User: The target is an NfeD-like C-terminal domain-containing protein from Actinomycetes, possibly a single domain of it: MAADVIGKYARVTAAIKPGHLGEVVIEVRAGTERFLARAADSEAVIPKHAQVLVVGSLGGRTVEVVTV

The starting design is an 81-residue minibinder: DEEDEAADAGLPPAQRRRRRKVRAAIRIIRRMLRRQRRRGGLDEEQKGNVRQELFKLYRKARDNPRARRRIQELFREVHRQ

Predicted complex (target, then binder):
Amino acid sequence: MAADVIGKYARVTAAIKPGHLGEVVIEVRAGTERFLARAADSEAVIPKHAQVLVVGSLGGRTVEVVTV
Amino acid sequence: DEEDEAADAGLPPAQRRRRRKVRAAIRIIRRMLRRQRRRGGLDEEQKGNVRQELFKLYRKARDNPRARRRIQELFREVHRQ
């Protein structure tokens, strides 16, 4: 599996909404990588530019995040 | 949790919202730590990030001993990773 990103900070680059994946960027060993993202709280809305903590990986370059 | 929601009865709406958010964050981090224990744990950078977020939650929970005890348990779990 690509580098383990759980426990890393990430920045929201496309807003996360209930029922809609957003996007985050995460600094990894080779630079910055983009991941699809949903909030671990399924009702949360997380705006673009927010900092988040990665708390899960769903596979397919999709992560779960929480606001910080 | 129904017991936590009952304990919040009578609190101002903003304080109730803050408590709910803190509890949700605690639950999410606990679940993440349990999963990572099965997957070899966290490295030192990842532990540092989680500790930083736990410190922020601890400050937000200064008037909530139940939440603080739960957060202290999470600090111990991070140490064990």

Where do they meet?

Reply: Every structure and effect on binding here is a computed prediction, not a measurement. On binder helix 2, Ile28 rests against target Ala40, Val55 and Val66, and Met32 against target Ile6 and Val55. Binder Arg35 pairs with target Glu64, and Gln36 hydrogen-bonds to target Asp4. Helix 3 lays mostly polar side chains along the target strand from Gly7 to Tyr9.

User: Should the M32Y, N49K variant be considered a downgrade from the start?

Reply: Yes, a predicted downgrade. Binder Met32 covers a hydrophobic patch, while Asn49 on helix 3 hydrogen-bonds to the target's Gly7 backbone and leans on Tyr9. Larger replacements may fit neither spot, but the variant cannot be placed reliably. The start remains the working design.

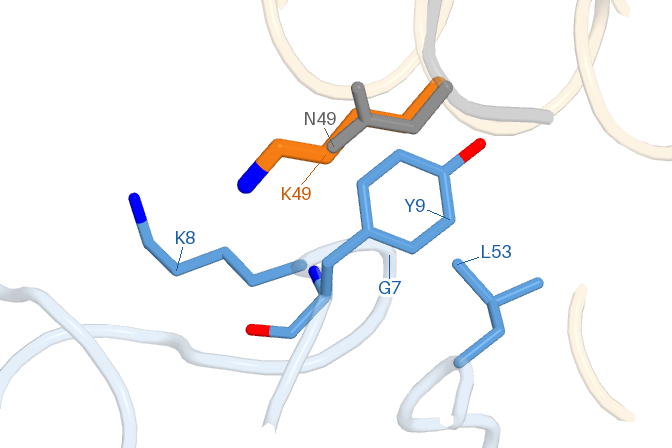
N49K is overlaid on the earlier pose near target Gly7 and Tyr9, with the old side chain gray, the new one orange and target residues blue. Throughout, dashed lines are the polar contacts of just the one model drawn; some don't hold up in repeat predictions, and the text doesn't count them.

User: Do R39L and L42V disrupt association with the target?

Reply: Yes, modelled association is disrupted. Binder Arg39 on helix 2 only grazes target Met1 and Ile6, and Leu42 in the following loop just brushes that isoleucine. Such faint contacts do not explain why the variant lacks a dependable pose.

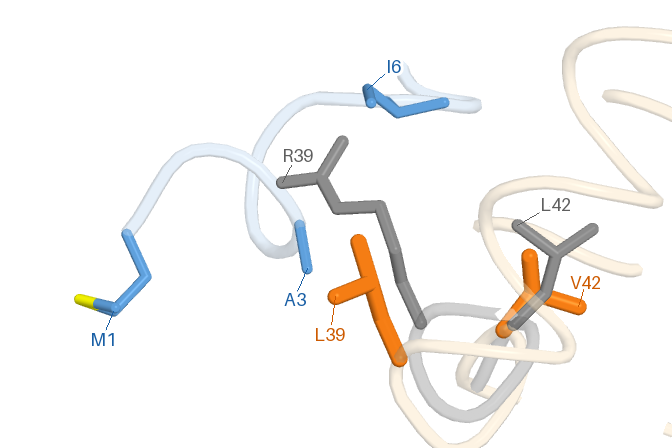
R39L and L42V appear with target Met1, Ala3 and Ile6.

User: Would the E45G, E53D variant bind less well?

Reply: Yes, it is expected to bind less well. On helix 3, binder Glu45 forms a salt bridge with target Lys8, and Glu53 hydrogen-bonds to target Tyr9 and touches Val68. Glycine cannot pair charges and aspartate has less reach, so either could matter, though the new arrangement is uncertain.

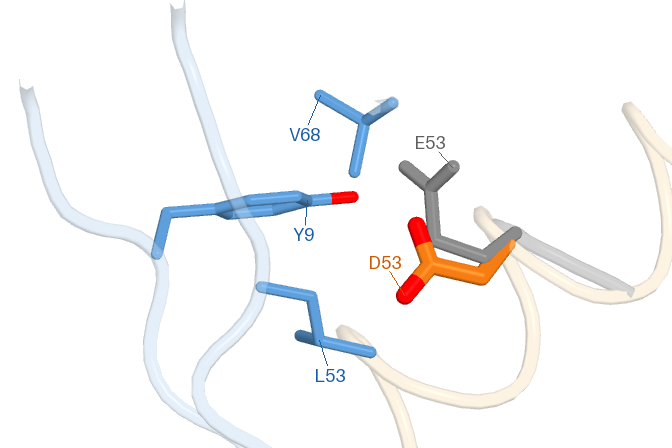
E53D is overlaid on the earlier pose beside target Tyr9, Leu53 and Val68.

User: Evaluate the effect of Q52G and E53K on affinity.

Reply: Predicted affinity decreases. Binder Gln52 and Glu53, neighbours on helix 3, both hydrogen-bond to target Tyr9. Removing one side chain and reversing the other's charge may leave that ring poorly held, but no trustworthy pose emerges to confirm it.

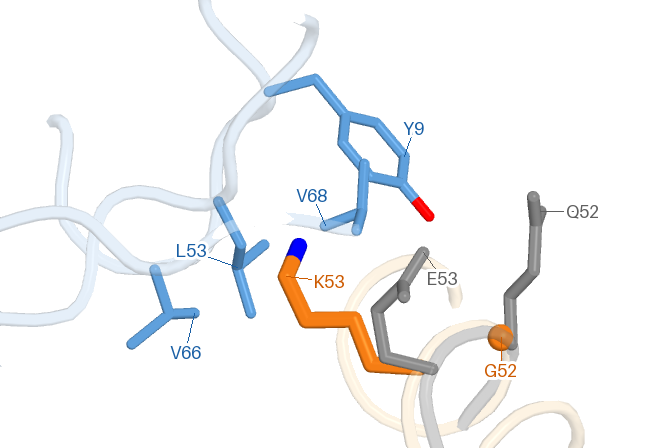
Q52G and E53K are overlaid on the earlier pose near target Tyr9 and Val68.

User: What happens when the binder carries Q36K and Q46Y?

Reply: Binding is predicted to deteriorate. Binder Gln36 bonds to target Asp4 and lies against Ile6, while Gln46 on helix 3 bonds to the target backbone at both residues. A charged lysine may sit poorly by the isoleucine, and tyrosine may be too bulky to replace an amide against the backbone. The variant's placement is unresolved.

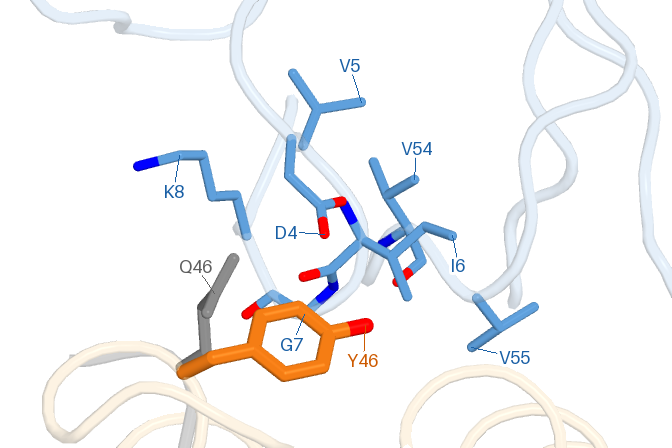
Q46Y is overlaid on the earlier pose by target Asp4, Ile6 and Gly7.

User: How would you describe the impact of D4E and Q72F?

Reply: Most likely negligible, as computed. Binder positions 4 and 72, on helices 1 and 4, make no lasting target contact before or after. The working design is still the start.

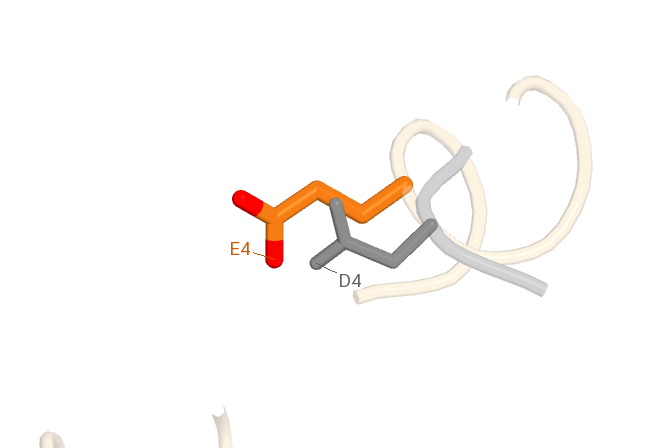
The binder's D4E is shown with no target residue close enough to draw.

User: Is the M32W, R39F variant a downgrade?

Reply: Yes, it is modelled as a downgrade. Binder Met32 is flexible enough to settle against target Ile6 and Val55, where a rigid tryptophan may not fit. Phenylalanine meanwhile replaces Arg39 at the fringe of the site. With no reliable pose, neither substitution can be singled out.

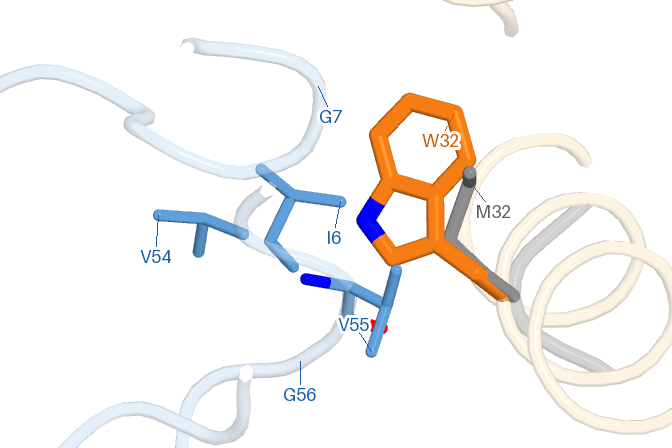
M32W is overlaid on the earlier pose near target Ile6 and Val55.

User: Do A24V and Q72R disrupt association?

Reply: No, predicted association is greatly promoted. Binder Ala24 on helix 2 has no stable contact, whereas Val24 meets Asp41 in a target loop, which binder Ile28 now also touches. Position 72 stays off the interface. Valine's added bulk plausibly extends the packing, although this step does not separate the substitutions. Both enter the working design.

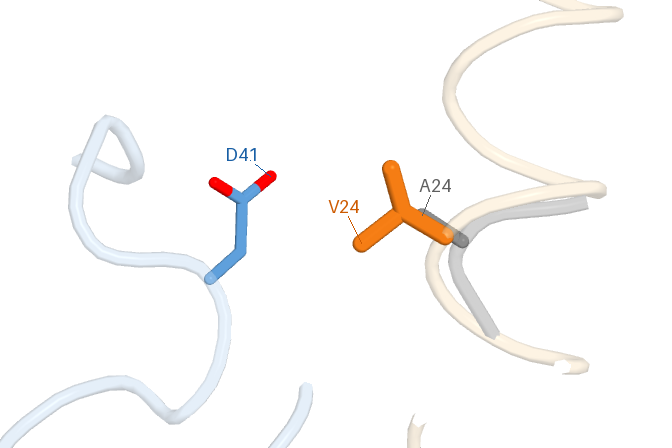
A24V appears beside target Asp41.

User: Would the R31F, N49M variant bind less well than the working design?

Reply: Yes, it is predicted to bind far less well. Binder Arg31 on helix 2 merely skims target Ala40, but Asn49 bonds to the target's Gly7 backbone, which a methionine side chain cannot do. That loss may contribute, though without a credible pose the cause stays open.

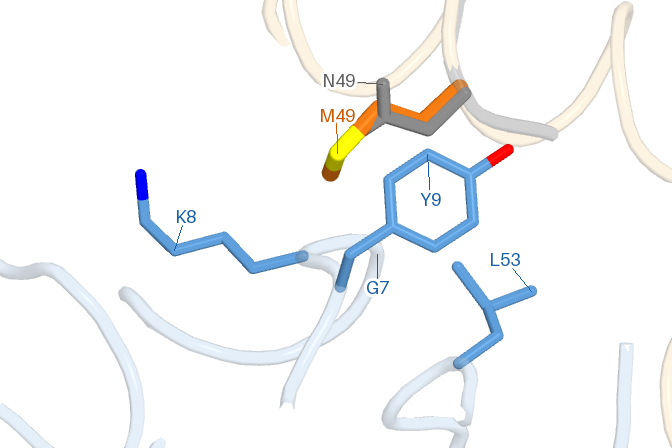
N49M is overlaid on the earlier pose along target Gly7, Lys8 and Tyr9.

User: Evaluate the effect of M32S and Q46M on affinity.

Reply: Computed affinity falls sharply. Serine is probably too small and polar to cover target Ile6 and Val55 as binder Met32 does. Methionine, in turn, lacks the amide that binder Gln46 offers the target backbone. Both explanations rest on the old contacts, since the variant's position is uncertain.

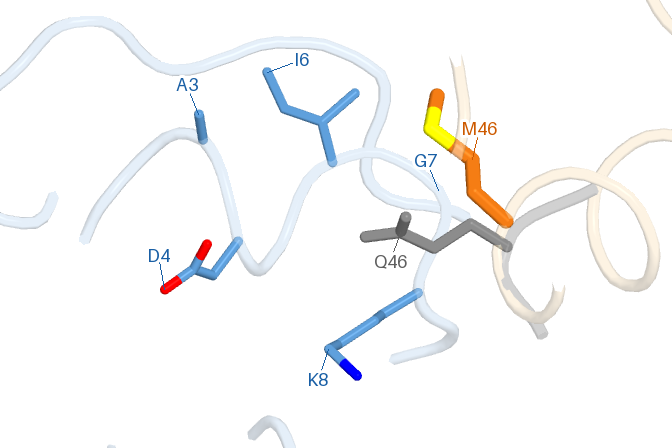
Q46M is overlaid on the earlier pose beside target Asp4, Ile6 and Gly7.

User: What happens to binding with I28M and E45D?

Reply: It is expected to deteriorate greatly. Binder Met28 keeps isoleucine's contacts with target Ala40, Val55 and Val66 but trades Asp41 for Glu64. Binder Asp45, one carbon shorter than glutamate, loses the salt bridge to target Lys8, suggesting that charge needs enough reach here. Binder Gln46 also lets go of the target's Asp4 backbone, and some new packing elsewhere apparently does not compensate.

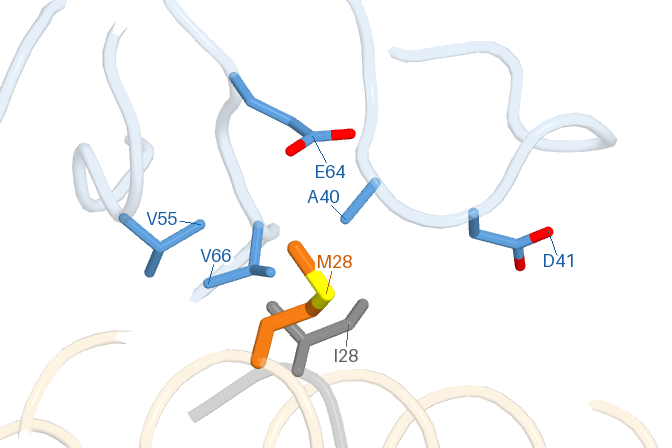
I28M appears among target Ala40, Asp41, Val55, Glu64 and Val66.

User: How would you describe the impact of R20Y and I28F?

Reply: Strongly negative, by prediction. On helix 2, binder Arg20 forms a salt bridge with target Asp41, where tyrosine offers only a hydrogen bond. Binder Phe28 loses isoleucine's contact with target Val55. Despite added packing elsewhere, binder Gln46 and Asn49 lose hydrogen bonds to target Asp4 and Tyr9 respectively, so the rings may disturb how helix 3 sits too.

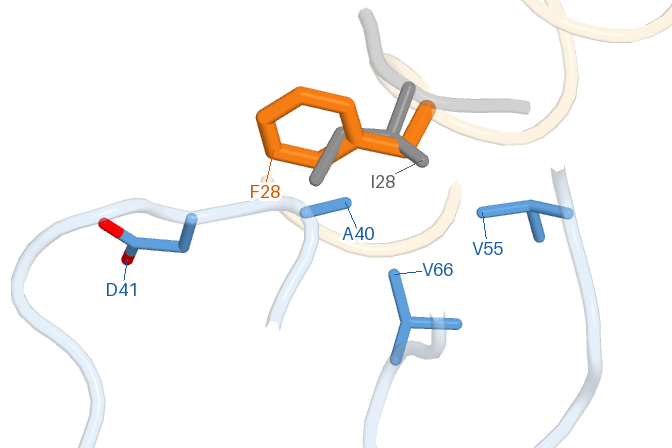
I28F is shown with target Ala40, Asp41, Val55 and Val66.

User: Should the V24K, E53M variant count as a downgrade?

Reply: No, a predicted upgrade. Binder Lys24 retains valine's packing against target Asp41 and adds salt bridges to Asp41 and Glu43, a natural match for this acidic loop. Binder Met53 gives up glutamate's packing against target Tyr9 but has a backbone hydrogen bond to it, and its nonpolar side chain covers target Leu53 and Thr67 as well as Val68.

The pose also shifts. Binder Arg35 bonds to the target's Val55 backbone, Gln52 leans on target Tyr9 and Lys56 reaches target Val68, while Gln46 releases target Asp4. Either substitution could drive the gain, and both join the working design.

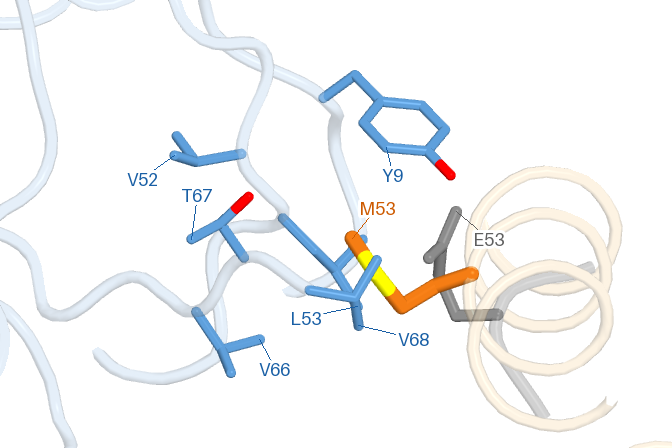
E53M appears with target Tyr9, Leu53, Thr67 and Val68.

User: Do K24F and N49M disrupt association?

Reply: Yes, modelled association is severely disrupted. Binder Phe24 touches target Ala40 and Asp41 but cannot form lysine's salt bridges. Binder Met49 lies against target Lys8 and Tyr9 and keeps the backbone bond to Tyr9, yet loses asparagine's bond to Gly7. Extra packing seems a poor exchange for these polar interactions.

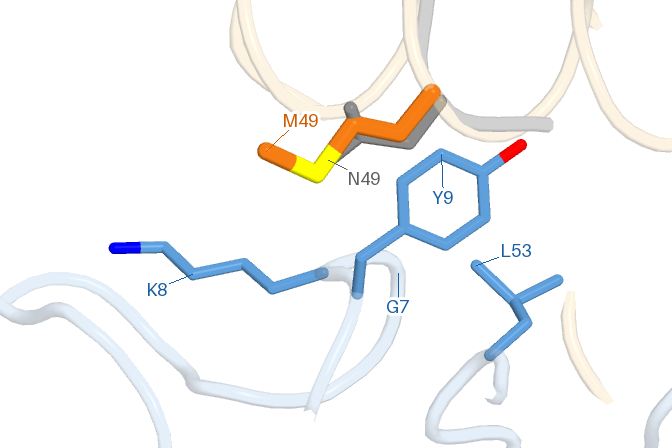
N49M is shown along target Gly7, Lys8 and Tyr9.

User: Would the K24S, I28L variant bind less well?

Reply: Yes, much less well, as predicted. Binder Ser24 is short and uncharged, scarcely reaching target Asp41 and forming no salt bridges. Binder Leu28 keeps target Ala40 and Val66 but loses Asp41 and Val55. Leucine and isoleucine are the same size, so those lost contacts probably reflect where the side chain branches.

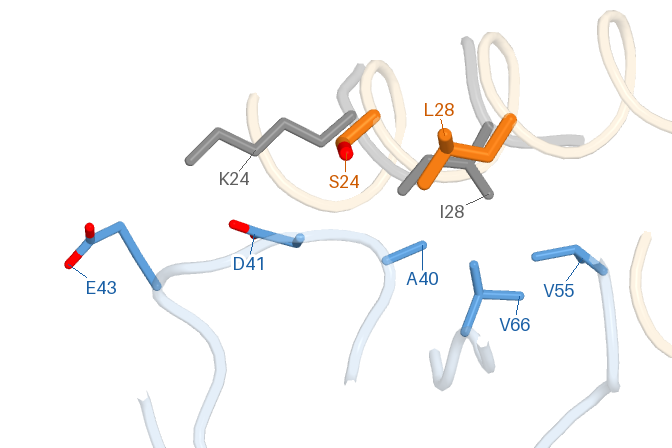
K24S and I28L appear with target Ala40, Asp41, Glu43, Val55 and Val66.

User: Evaluate the effect of K24I and V50S on affinity.

Reply: Expected affinity decreases. Binder Ile24 still rests on target Asp41, but the salt bridges to Asp41 and Glu43 are gone. On helix 3, binder Ser50 loses valine's faint touch on target Leu53. The missing charge is a plausible cause, though serine may also weaken the helix.

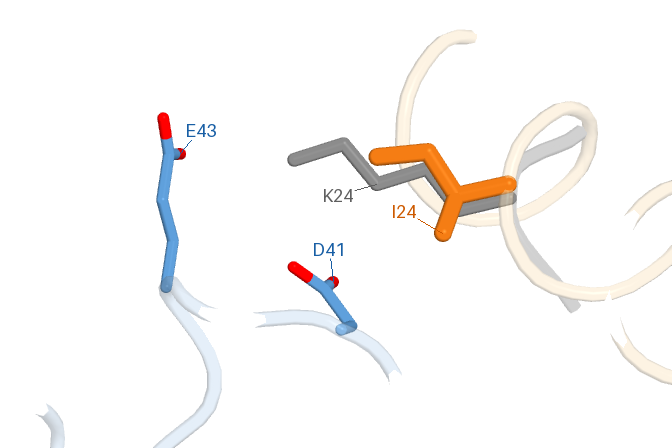
K24I is shown beside target Asp41 and Glu43.

User: What happens when the binder carries I28L and I29L?

Reply: Predicted binding deteriorates greatly. Binder Leu28 again loses target Asp41 and Val55, this time with Lys24 in place. Its helix 2 neighbour stays marginal, brushing target Val66 as Ile29 and target Leu53 and Val55 as Leu29. A new salt bridge from binder Arg31 to target Glu64 does not make up the difference. Isoleucine's shape at 28 looks important, although it is never changed alone.

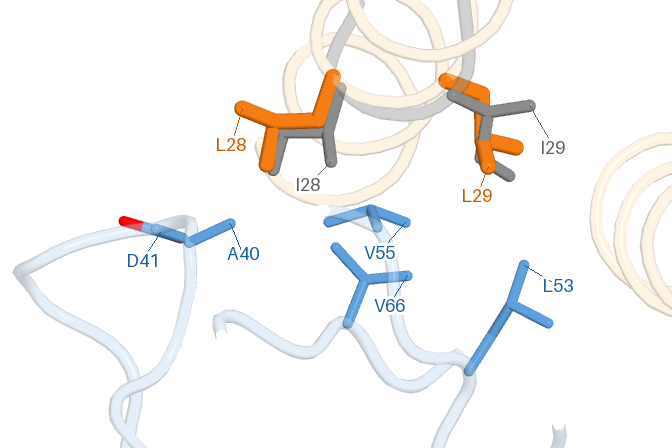
I28L and I29L appear with target Ala40, Asp41, Leu53, Val55 and Val66.

User: How would you describe the impact of A25I and Q36M?

Reply: Most likely positive, as modelled. On helix 2, binder Ala25 hardly reaches target Val66, whereas Ile25 packs against it. Binder Gln36 by now only rests on target Ile6, with no hydrogen bond, and Met36 keeps that contact with a less polar side chain. Both plausibly suit their hydrophobic partners better, and both enter the working design.

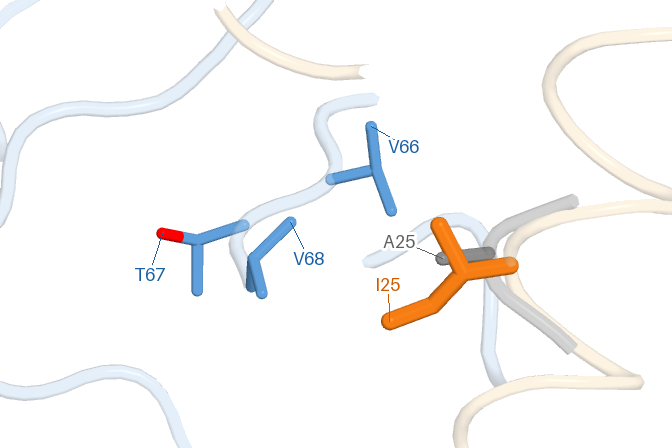
A25I is shown near target Val66, Thr67 and Val68.

User: Which design comes out best overall?

Reply: The one carrying A24K, A25I, Q36M, E53M and Q72R relative to the start. It is predicted to bind far better, with a confidently modelled interface. Its sequence is: DEEDEAADAGLPPAQRRRRRKVRKIIRIIRRMLRRMRRRGGLDEEQKGNVRQMLFKLYRKARDNPRARRRIRELFREVHRQ

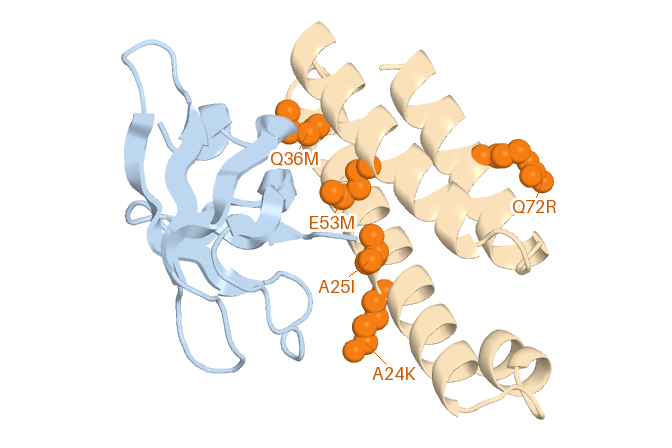
The whole final complex has the target in pale blue and the binder in pale orange, with side chains that differ from the start as orange spheres.

User: What does this target want from a binder?

Reply: The predictions favor a hydrophobic face on helix 2, with Ile25 and Ile28 over target Val66, Ile28 and Met32 over target Val55, and Met32 and Met36 on target Ile6. Beside that face they favor a long, positive side chain, Lys24, for target Asp41 and Glu43.

On helix 3, they favor Glu45 to reach target Lys8, and the amides Gln46, Asn49 and Gln52 to hydrogen-bond along target Ile6 to Tyr9. Farther along, packing takes over, with binder Met53, Lys56, Leu57 and Lys60 gathered around target Val68.

They disfavor replacing binder Ile28, even with leucine, putting aromatics or serine at 32, shortening Glu45, removing the amides at 46 and 49, or giving up the charge at 24. Because every step pairs substitutions, these preferences are inferred from recurring patterns rather than isolated effects.